The surface this nanobody covers is mostly helical, with adjoining loops, and mixes hydrophobic side chains with charged ones. It belongs to an HxlR family transcriptional regulator from Bacteroidota.

Target: MKELKSSCPINQYLEVFGDKWTLLIIRDIMFDGKRYFNEIRESDEKIASNILTDRLNKLEESGIVIKTKDAKHKQKNIYTLTQTGINLMPIMIAMSLWSLNHRKVSEKDRAHVSELVKGGKELQDKMSAVLLKEYEAISKK

Starting nanobody: QLQLVESGGGLVQAGGSMRLSCAASRNTNNLYMGWHRQAPGKQRELVAKILIDRKRYADSVKGRFTISRDNTKNTVYLQMNSLKVEDTAVYYCAAGLFTSAWDYWGQGTQVTVSS

A model of the two together, with the target as the first chain:
């Protein structure tokens, strides 16, 4: 990690997540069940391969994602969120709510986010537990 | 890319029961999973959806249909009881993010309810 512009907690967050791609990668892993490089690259935003490689490496170095060899596909890696990465879930939800209130969002997307919000902390904890179980299964020594 | 494959459709007598299955090609544990249906000449309509263990149903099927999931098999089910002729439709499995509705669709399975 290069020198920080400041120690401000908001700036510390931006040093990791302050680009157009990193939180979309987190979205894909956290909510869309994507685990392989090509799955993430094929998202609607069409992230370039060199950018995706760079961002995944930085996420691994930051302890947010782990990369594990796929036992069934030796040439492929599985990317999963660590607990540090899973802790982003409330932030991802809050960002979506902001967009519902201040940007153009389809009625179908609005309905989906509303259900997640209605589920509150209980739903978030269940969704986080799903991710944590997967991380623990993959990262066993 | 997520692939969804429905099975279990067919012909059934009114009053009968049927279970549809939707197998997903990868992890869907934190996605909305849903069943939609389309009768000839009508718009596709949501029948049931599930996120984690939270379930919602269209009014026309409440009390008769139950959505469920088996996360170990990446499979979602629709149990349909007390079937009526008006339940005749092609039933589609669908999946979507909480931020992006119904991005993935199966090819559909026909359910025909005869009197």
């Amino acid at each position: 990690m290069k020198e920080l512009k400041s120690s401000c907690p908001i700036n510390q967050y931006l040093e990791v997540f302050g680009d157009k791609w990193t939180l979309l990668i987190i979205r894909d892993i956290m909510f869309d069940g994507k685990r392989y490089f090509n799955e993430i690259r094929e998202s609607d935003e069409k992230i370039a391969s060199n950018i995706l490689t760079d961002r995944l490496n930085k996420l691994e170095e930051s302890g947010i994602v782990i990369k594990t060899k796929d036992a069934k596909h030796k040439q492929k890696n599985i990317y999963t969120l660590t607990q540090t990465g899973i802790n982003l879930m409330p932030i991802m939800i809050a960002m979506s709510l902001w967009s519902l209130n201040h940007r153009k969002v389809s009625e179908k997307d609005r309905a989906h986010v509303s259900e997640l919000v209605k589920g509150g902390k209980e739903l978030q904890d269940k969704m986080s537990a799903v991710l944590l179980k997967e991380y623990e299964a993959i990262s066993k020594k | 890319q997520l692939q969804l494959v429905e099975s279990g459709g067919g012909l059934v007598q009114a009053g009968g029961s049927m279970r549809l299955s939707c197998a997903a090609s990868r992890n869907t544990n934190n996605l909305y999973m849903g069943w939609h249906r389309q009768a000839p000449g009508k718009q596709r309509e949501l029948v049931a959806k599930i996120l984690i263990d939270r379930k919602r149903y269209a009014d026309s099927v409440k009390g008769r249909f139950t959505i469920s999931r088996d996360n170990t098999k990446n499979t979602v089910y629709l149990q349909m009881n007390s079937l009526k002729v008006e339940d005749t439709a092609v039933y589609y499995c669908a999946a979507g993010l909480f931020t992006s509705a119904w991005d993935y669709w199966g090819q559909g399975t026909q359910v025909t309810v005869s009197s």

All structures and binding changes here are computed, not measured, and reflect how a structure prediction model rates each interface. Numbering runs sequentially along each chain, without an antibody scheme. Each variant is built from and compared with the incumbent, the best design so far.

## Variant 1

How would N30Q, L31F and R54K change the binder's engagement with the target?

Prediction: They weaken it sharply. In the incumbent, CDR1 Asn30 hydrogen-bonds to the backbones of target Met30 and Met127, Leu31 rests on target Asp32, and CDR2 Arg54 lies against target Leu123. A longer glutamine might miss those bonds, but the variant cannot be placed reliably, so the cause stays open.

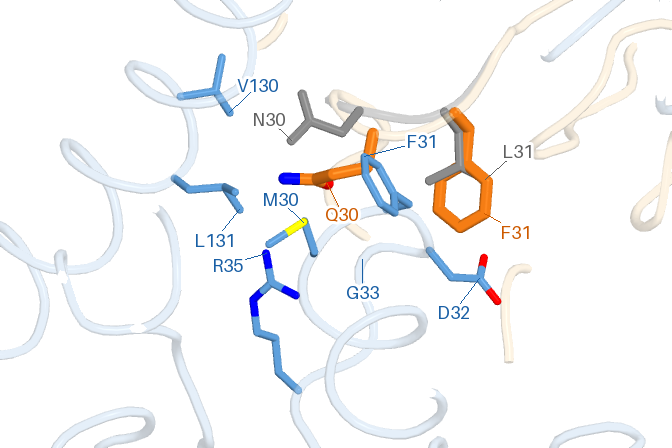
N30Q and L31F laid onto the earlier pose near target Met30, Phe31 and Asp32, with old side chains gray, new ones orange and target residues blue. Only one of the repeated predictions is pictured each time, with dashes for its possible hydrogen bonds; a bond that most other predictions lack is treated as absent in the text.

## Variant 2

Are R26H, K49N and D53W expected to increase affinity?

Prediction: No, a large decrease is expected. CDR1 Arg26 forms salt bridges with target Asp32 and Glu39. In CDR2, Asp53 pairs with target Lys126, and Lys49 grazes target Glu115. No dependable pose emerges, though removing complementary charges is a plausible cost.

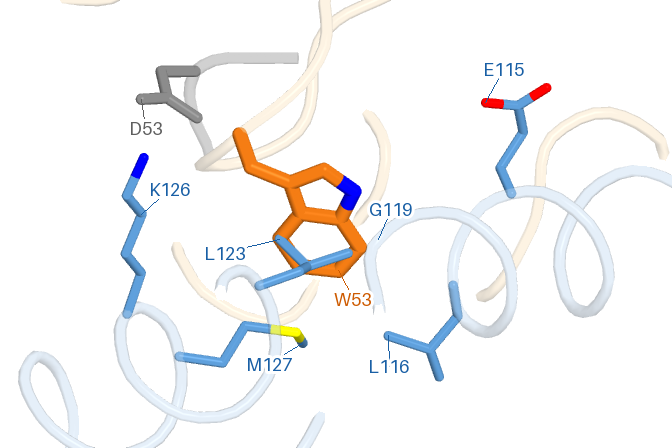
D53W laid onto the earlier pose near target Leu123, Lys126 and Met127.

## Variant 3

Is the Y32T, L51W, T99F variant worth synthesizing for tighter binding?

Prediction: No, it probably binds far worse. Binder Tyr32 contacts target His112 and Glu115, Leu51 meets target Leu123, and CDR3 Thr99 touches target Val113. Removing one ring and adding two elsewhere may spoil the fit, but the new contacts are uncertain.

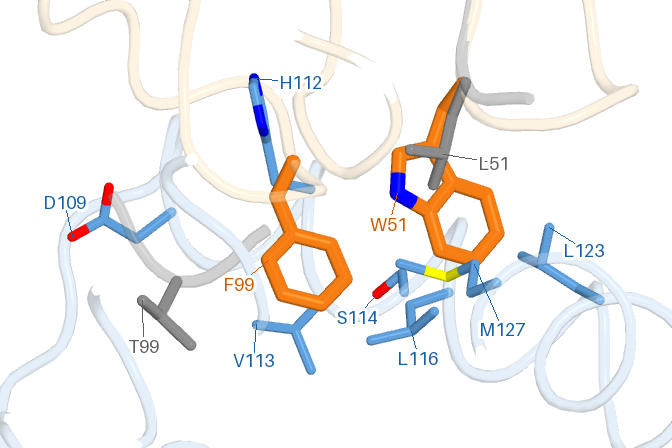
T99F and L51W laid onto the earlier pose near target Val113 and Leu123.

## Variant 4

True or false: L31I, G96A, F98W and T99S make the nanobody a weaker binder.

Prediction: True, it is modelled as much weaker. Binder Phe98 nestles against target Phe31 and Leu116 and shares a backbone hydrogen bond with target Val113. Binder Leu31 and Thr99 touch target Asp32 and Val113 respectively, while Gly96 skims target His112. Without a credible pose, no single mutation can be blamed.

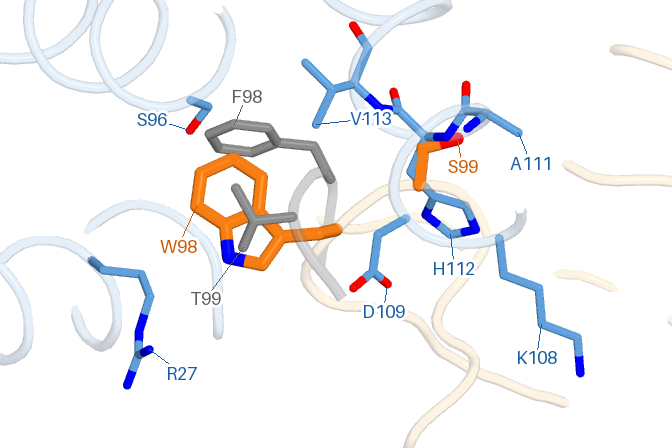
F98W and T99S laid onto the earlier pose near target His112 and Val113.

## Variant 5

Should I worry that F98W alone might wreck binding?

Prediction: Yes, binding is predicted to worsen. Binder Phe98 fits against target Phe31 and Leu116, whereas the tryptophan variant finds no convincing placement. The larger ring may not suit CDR3 as the loop currently sits.

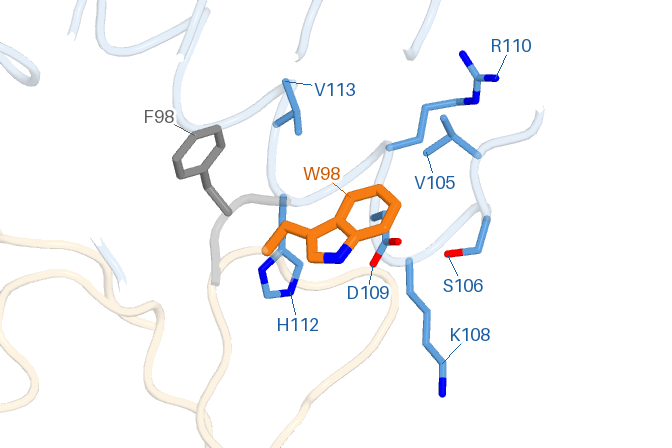
F98W laid onto the earlier pose near target Lys108, His112 and Val113.

## Variant 6

How would N30F, Y32R and G96T change engagement?

Prediction: They weaken it greatly. Phenylalanine cannot make binder Asn30's side-chain bonds to the target backbone, arginine replaces the ring lying on target His112 and Glu115, and threonine adds bulk near that histidine. Any of these could matter, and the pose is too uncertain to choose among them.

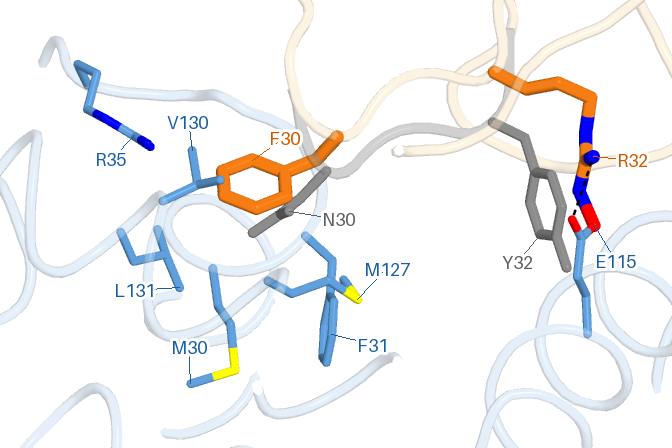
N30F and Y32R with target Met30, Phe31, Glu115 and Met127.

## Variant 7

Is W102K expected to increase affinity?

Prediction: Yes, an increase is expected. CDR3 Trp102 leans on target His112, while the new lysine only brushes target Lys108. Binder Ala101 lets go of target Lys108 and Asp109, but the backbones of binder Leu97 and Phe98 gain hydrogen bonds to target Lys108 and Asp32 respectively. Binder Arg54 also gains a salt bridge with target Glu115.

The benefit therefore seems indirect: losing the bulky ring may let CDR3 settle differently. W102K is carried forward.

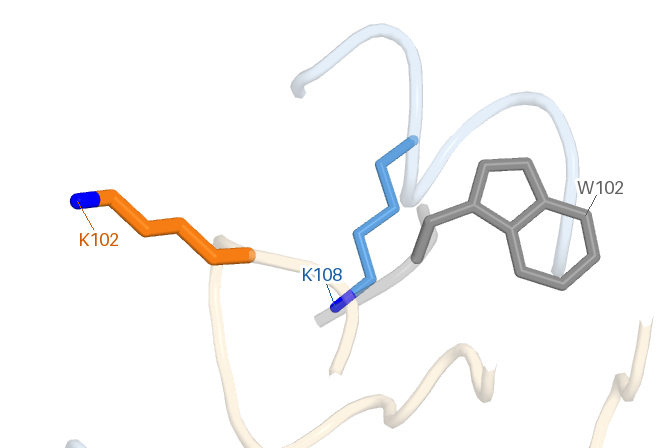
W102K near target Lys108, with the old binder laid onto the new pose.

## Variant 8

Is the L31I, L97P, A101S, K102W variant worth making for tighter binding?

Prediction: No, it probably binds much worse. Binder Ile31 and Pro97 still touch target Asp32, but the backbone bond from position 97 moves from target Lys108 to His112, and that from position 101 moves from target Asp44 to Asp109. This resembles the starting arrangement, suggesting that restoring Trp102 undoes the previous gain, although its effect is not isolated here.

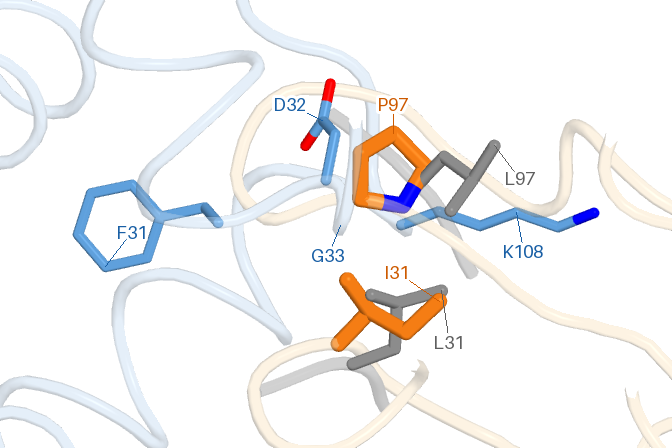
L97P and L31I with target Phe31, Asp32 and Lys108.

## Variant 9

True or false: L97P, T99S and A101S make the nanobody a weaker binder.

Prediction: False, it is modelled as stronger. Binder Pro97 keeps leucine's contacts with target Asp32 and Lys108. Ser99 retains threonine's hydrogen bonds to target Asp32, Lys34 and Asp44, and now sits against target Ser43. Ser101 adds a side-chain bond to target Asp44.

That hydroxyl and a stiffer loop may outweigh the loss of binder Arg26's salt bridge to target Glu39 and binder Leu31's packing against target Asp32. All three mutations join the incumbent.

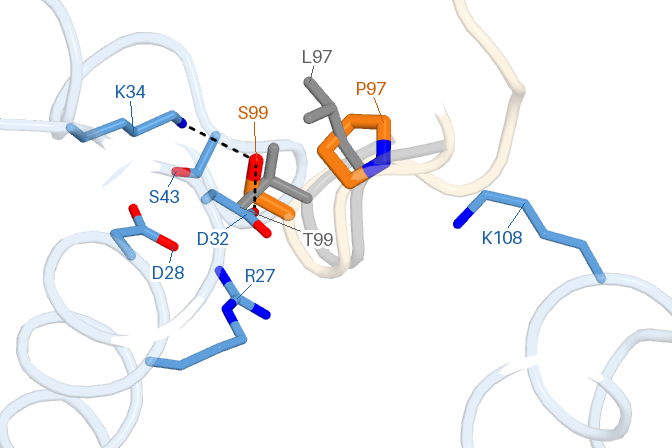
T99S and L97P with target Asp32, Lys34, Ser43 and Lys108.

## Variant 10

Should I worry that S101T might ruin binding?

Prediction: No, it seems to leave binding about the same. Both side chains offer a hydroxyl to target Asp44, and the backbone bond persists too. The extra methyl apparently adds little, so the incumbent keeps Ser101.

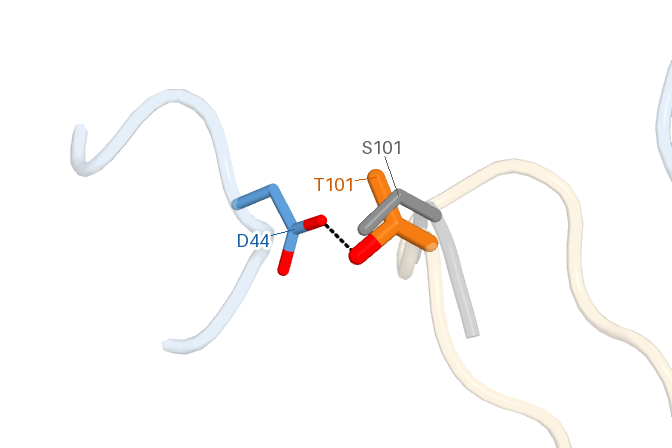
S101T with target Asp44.

## Variant 11

How would L31D, S99D and D103E change engagement?

Prediction: They weaken it severely. Binder Asp31 replaces a lightly touching leucine with a negative charge beside target Asp32. Binder Asp99 replaces a hydrogen-bonding hydroxyl with another negative charge, near target Asp28 and Asp32. Repulsion likely outweighs their respective gains, a hydrogen bond to target His112 and a salt bridge with target Lys34. Binder Glu103 simply preserves the contact with target Lys108.

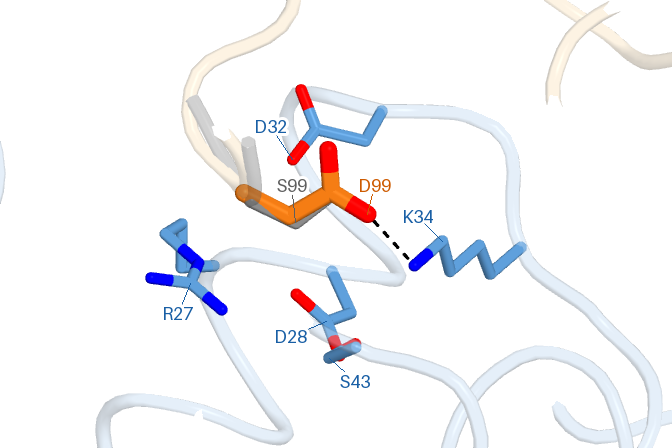
S99D with target Asp28, Asp32 and Lys34.

## Variant 12

Are D53N, S99T and D103L expected to increase affinity?

Prediction: No, a decrease is expected. Binder Asn53 still touches target Lys126 but loses the salt bridge. Thr99 gives up serine's hydrogen bonds and merely grazes target Arg27, while Leu103 leaves target Lys108. The pose shifts, trading backbone bonds from binder Pro97 and Phe98 for contacts elsewhere. Threonine made position 99's bonds in an earlier incumbent, so its methyl alone is a doubtful explanation.

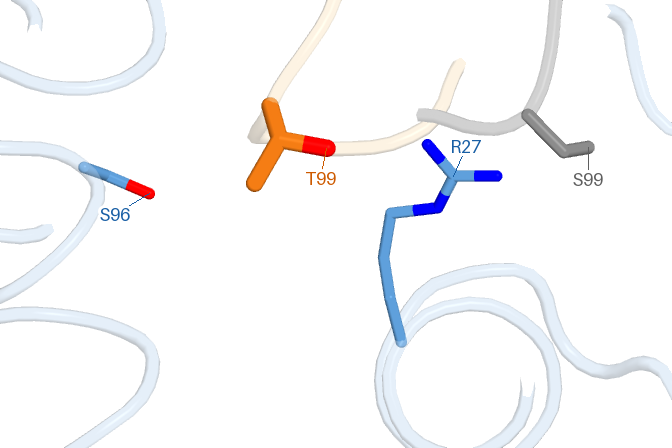
S99T near target Arg27 and Ser96, with the old binder laid onto the new pose.

## Variant 13

Is the R54S, F98Y, S100N variant worth synthesizing for tighter binding?

Prediction: No, it probably binds worse. Binder Ser54 loses arginine's salt bridge to target Glu115 and its packing against Gly119 and Leu123. Binder Tyr98 holds on to target Arg27, Phe31 and Leu116 but loses His112 and Val113. Binder Asn100 adds hydrogen bonds to target Glu42 and Asp44, apparently too little to compensate.

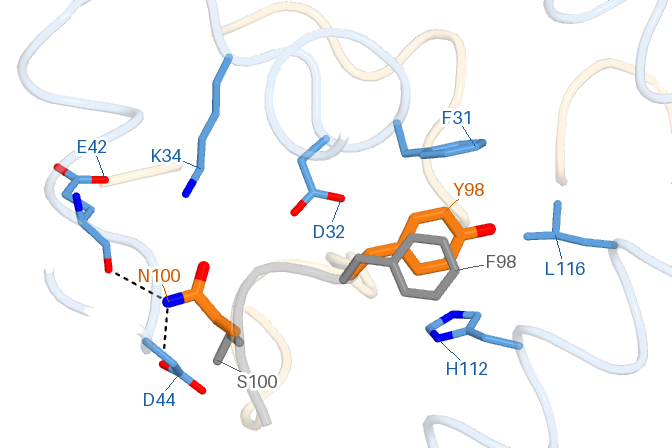
F98Y and S100N with target Phe31, Glu42, Asp44 and Leu116.

## Variant 14

True or false: N29D, Y32H, M33V and F98W make the nanobody a weaker binder.

Prediction: False, it is computed to bind more strongly. Binder Trp98 keeps most of phenylalanine's packing, exchanges target Val113 for Ser96, and adds a side-chain hydrogen bond to target His112 and a backbone one to target Arg27. In CDR1, Asp29 stays on target Val130, His32 touches target His112 as well as Glu115, and position 33 still makes no lasting contact. Binder Asn27 loses target Gly33 and Glu134.

F98W alone hurt the starting design, so the rearranged CDR3 or the accompanying mutations may now accommodate the ring. All four are carried forward and share the credit.

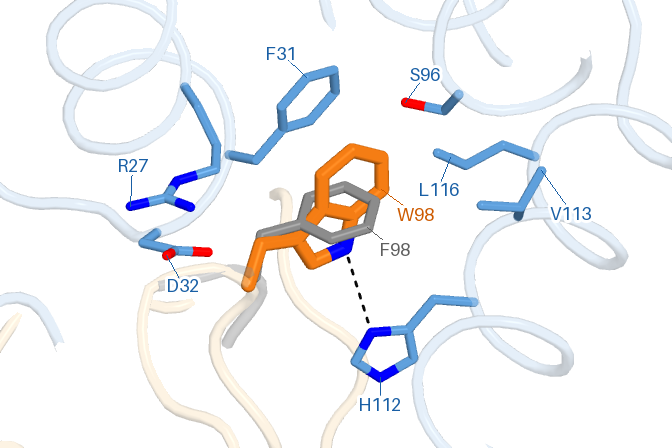
F98W with target Arg27, Phe31, Ser96, His112 and Leu116.

## Variant 15

Should I worry that D103L might wreck binding?

Prediction: Yes, binding is predicted to worsen greatly. CDR3 Asp103 only just reaches target Lys108, and leucine has no stable partner. The pose shifts, breaking hydrogen bonds from binder Gln1 to target Glu42 and from binder Arg26 to target Asp32. So light a contact does not explain so large a loss; the aspartate may help hold the loop's shape.

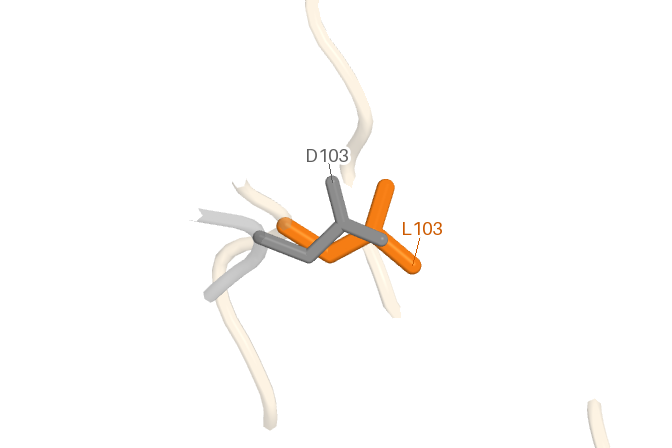
D103L, with the old binder laid onto the new pose and no target residue close enough to draw.

## What this target wants

The best design is variant 14, predicted to bind far better than the start. It carries N29D, Y32H, M33V, L97P, F98W, T99S, A101S and W102K.

Final nanobody: QLQLVESGGGLVQAGGSMRLSCAASRNTDNLHVGWHRQAPGKQRELVAKILIDRKRYADSVKGRFTISRDNTKNTVYLQMNSLKVEDTAVYYCAAGPWSSSKDYWGQGTQVTVSS

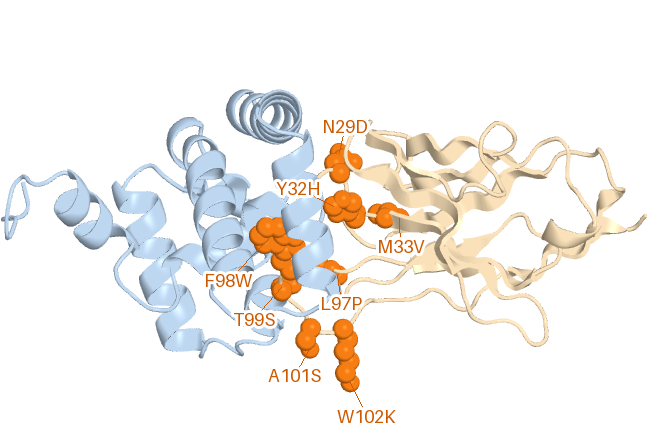
The final complex, with the target pale blue, the binder pale orange and side chains that differ from the start as orange spheres.

The predictions favor a CDR3 with an aromatic residue at 98 against target Arg27, Phe31, His112 and Leu116, with tryptophan succeeding only in the later setting. Around it they favor Pro97, small hydroxyl side chains at 99 and 101 for the patch formed by target Asp32, Lys34 and Asp44, lysine over tryptophan at 102, and aspartate over leucine at 103.

Elsewhere, the favored binder keeps Arg26 and Asn30 bonded to the target backbone, a ring at 32 against target His112 and Glu115, and hydrophobic Leu51 and Ile52 on target Leu123, joined by Arg54. Binder Asp53 and Arg56 pair with target Lys126 and Glu115 respectively. None of these positions is tested alone, so their importance is inferred.

The predictions argue against acidic side chains near target Asp28 and Asp32, against removing complementary charges, and against adding bulk before the loops have room for it.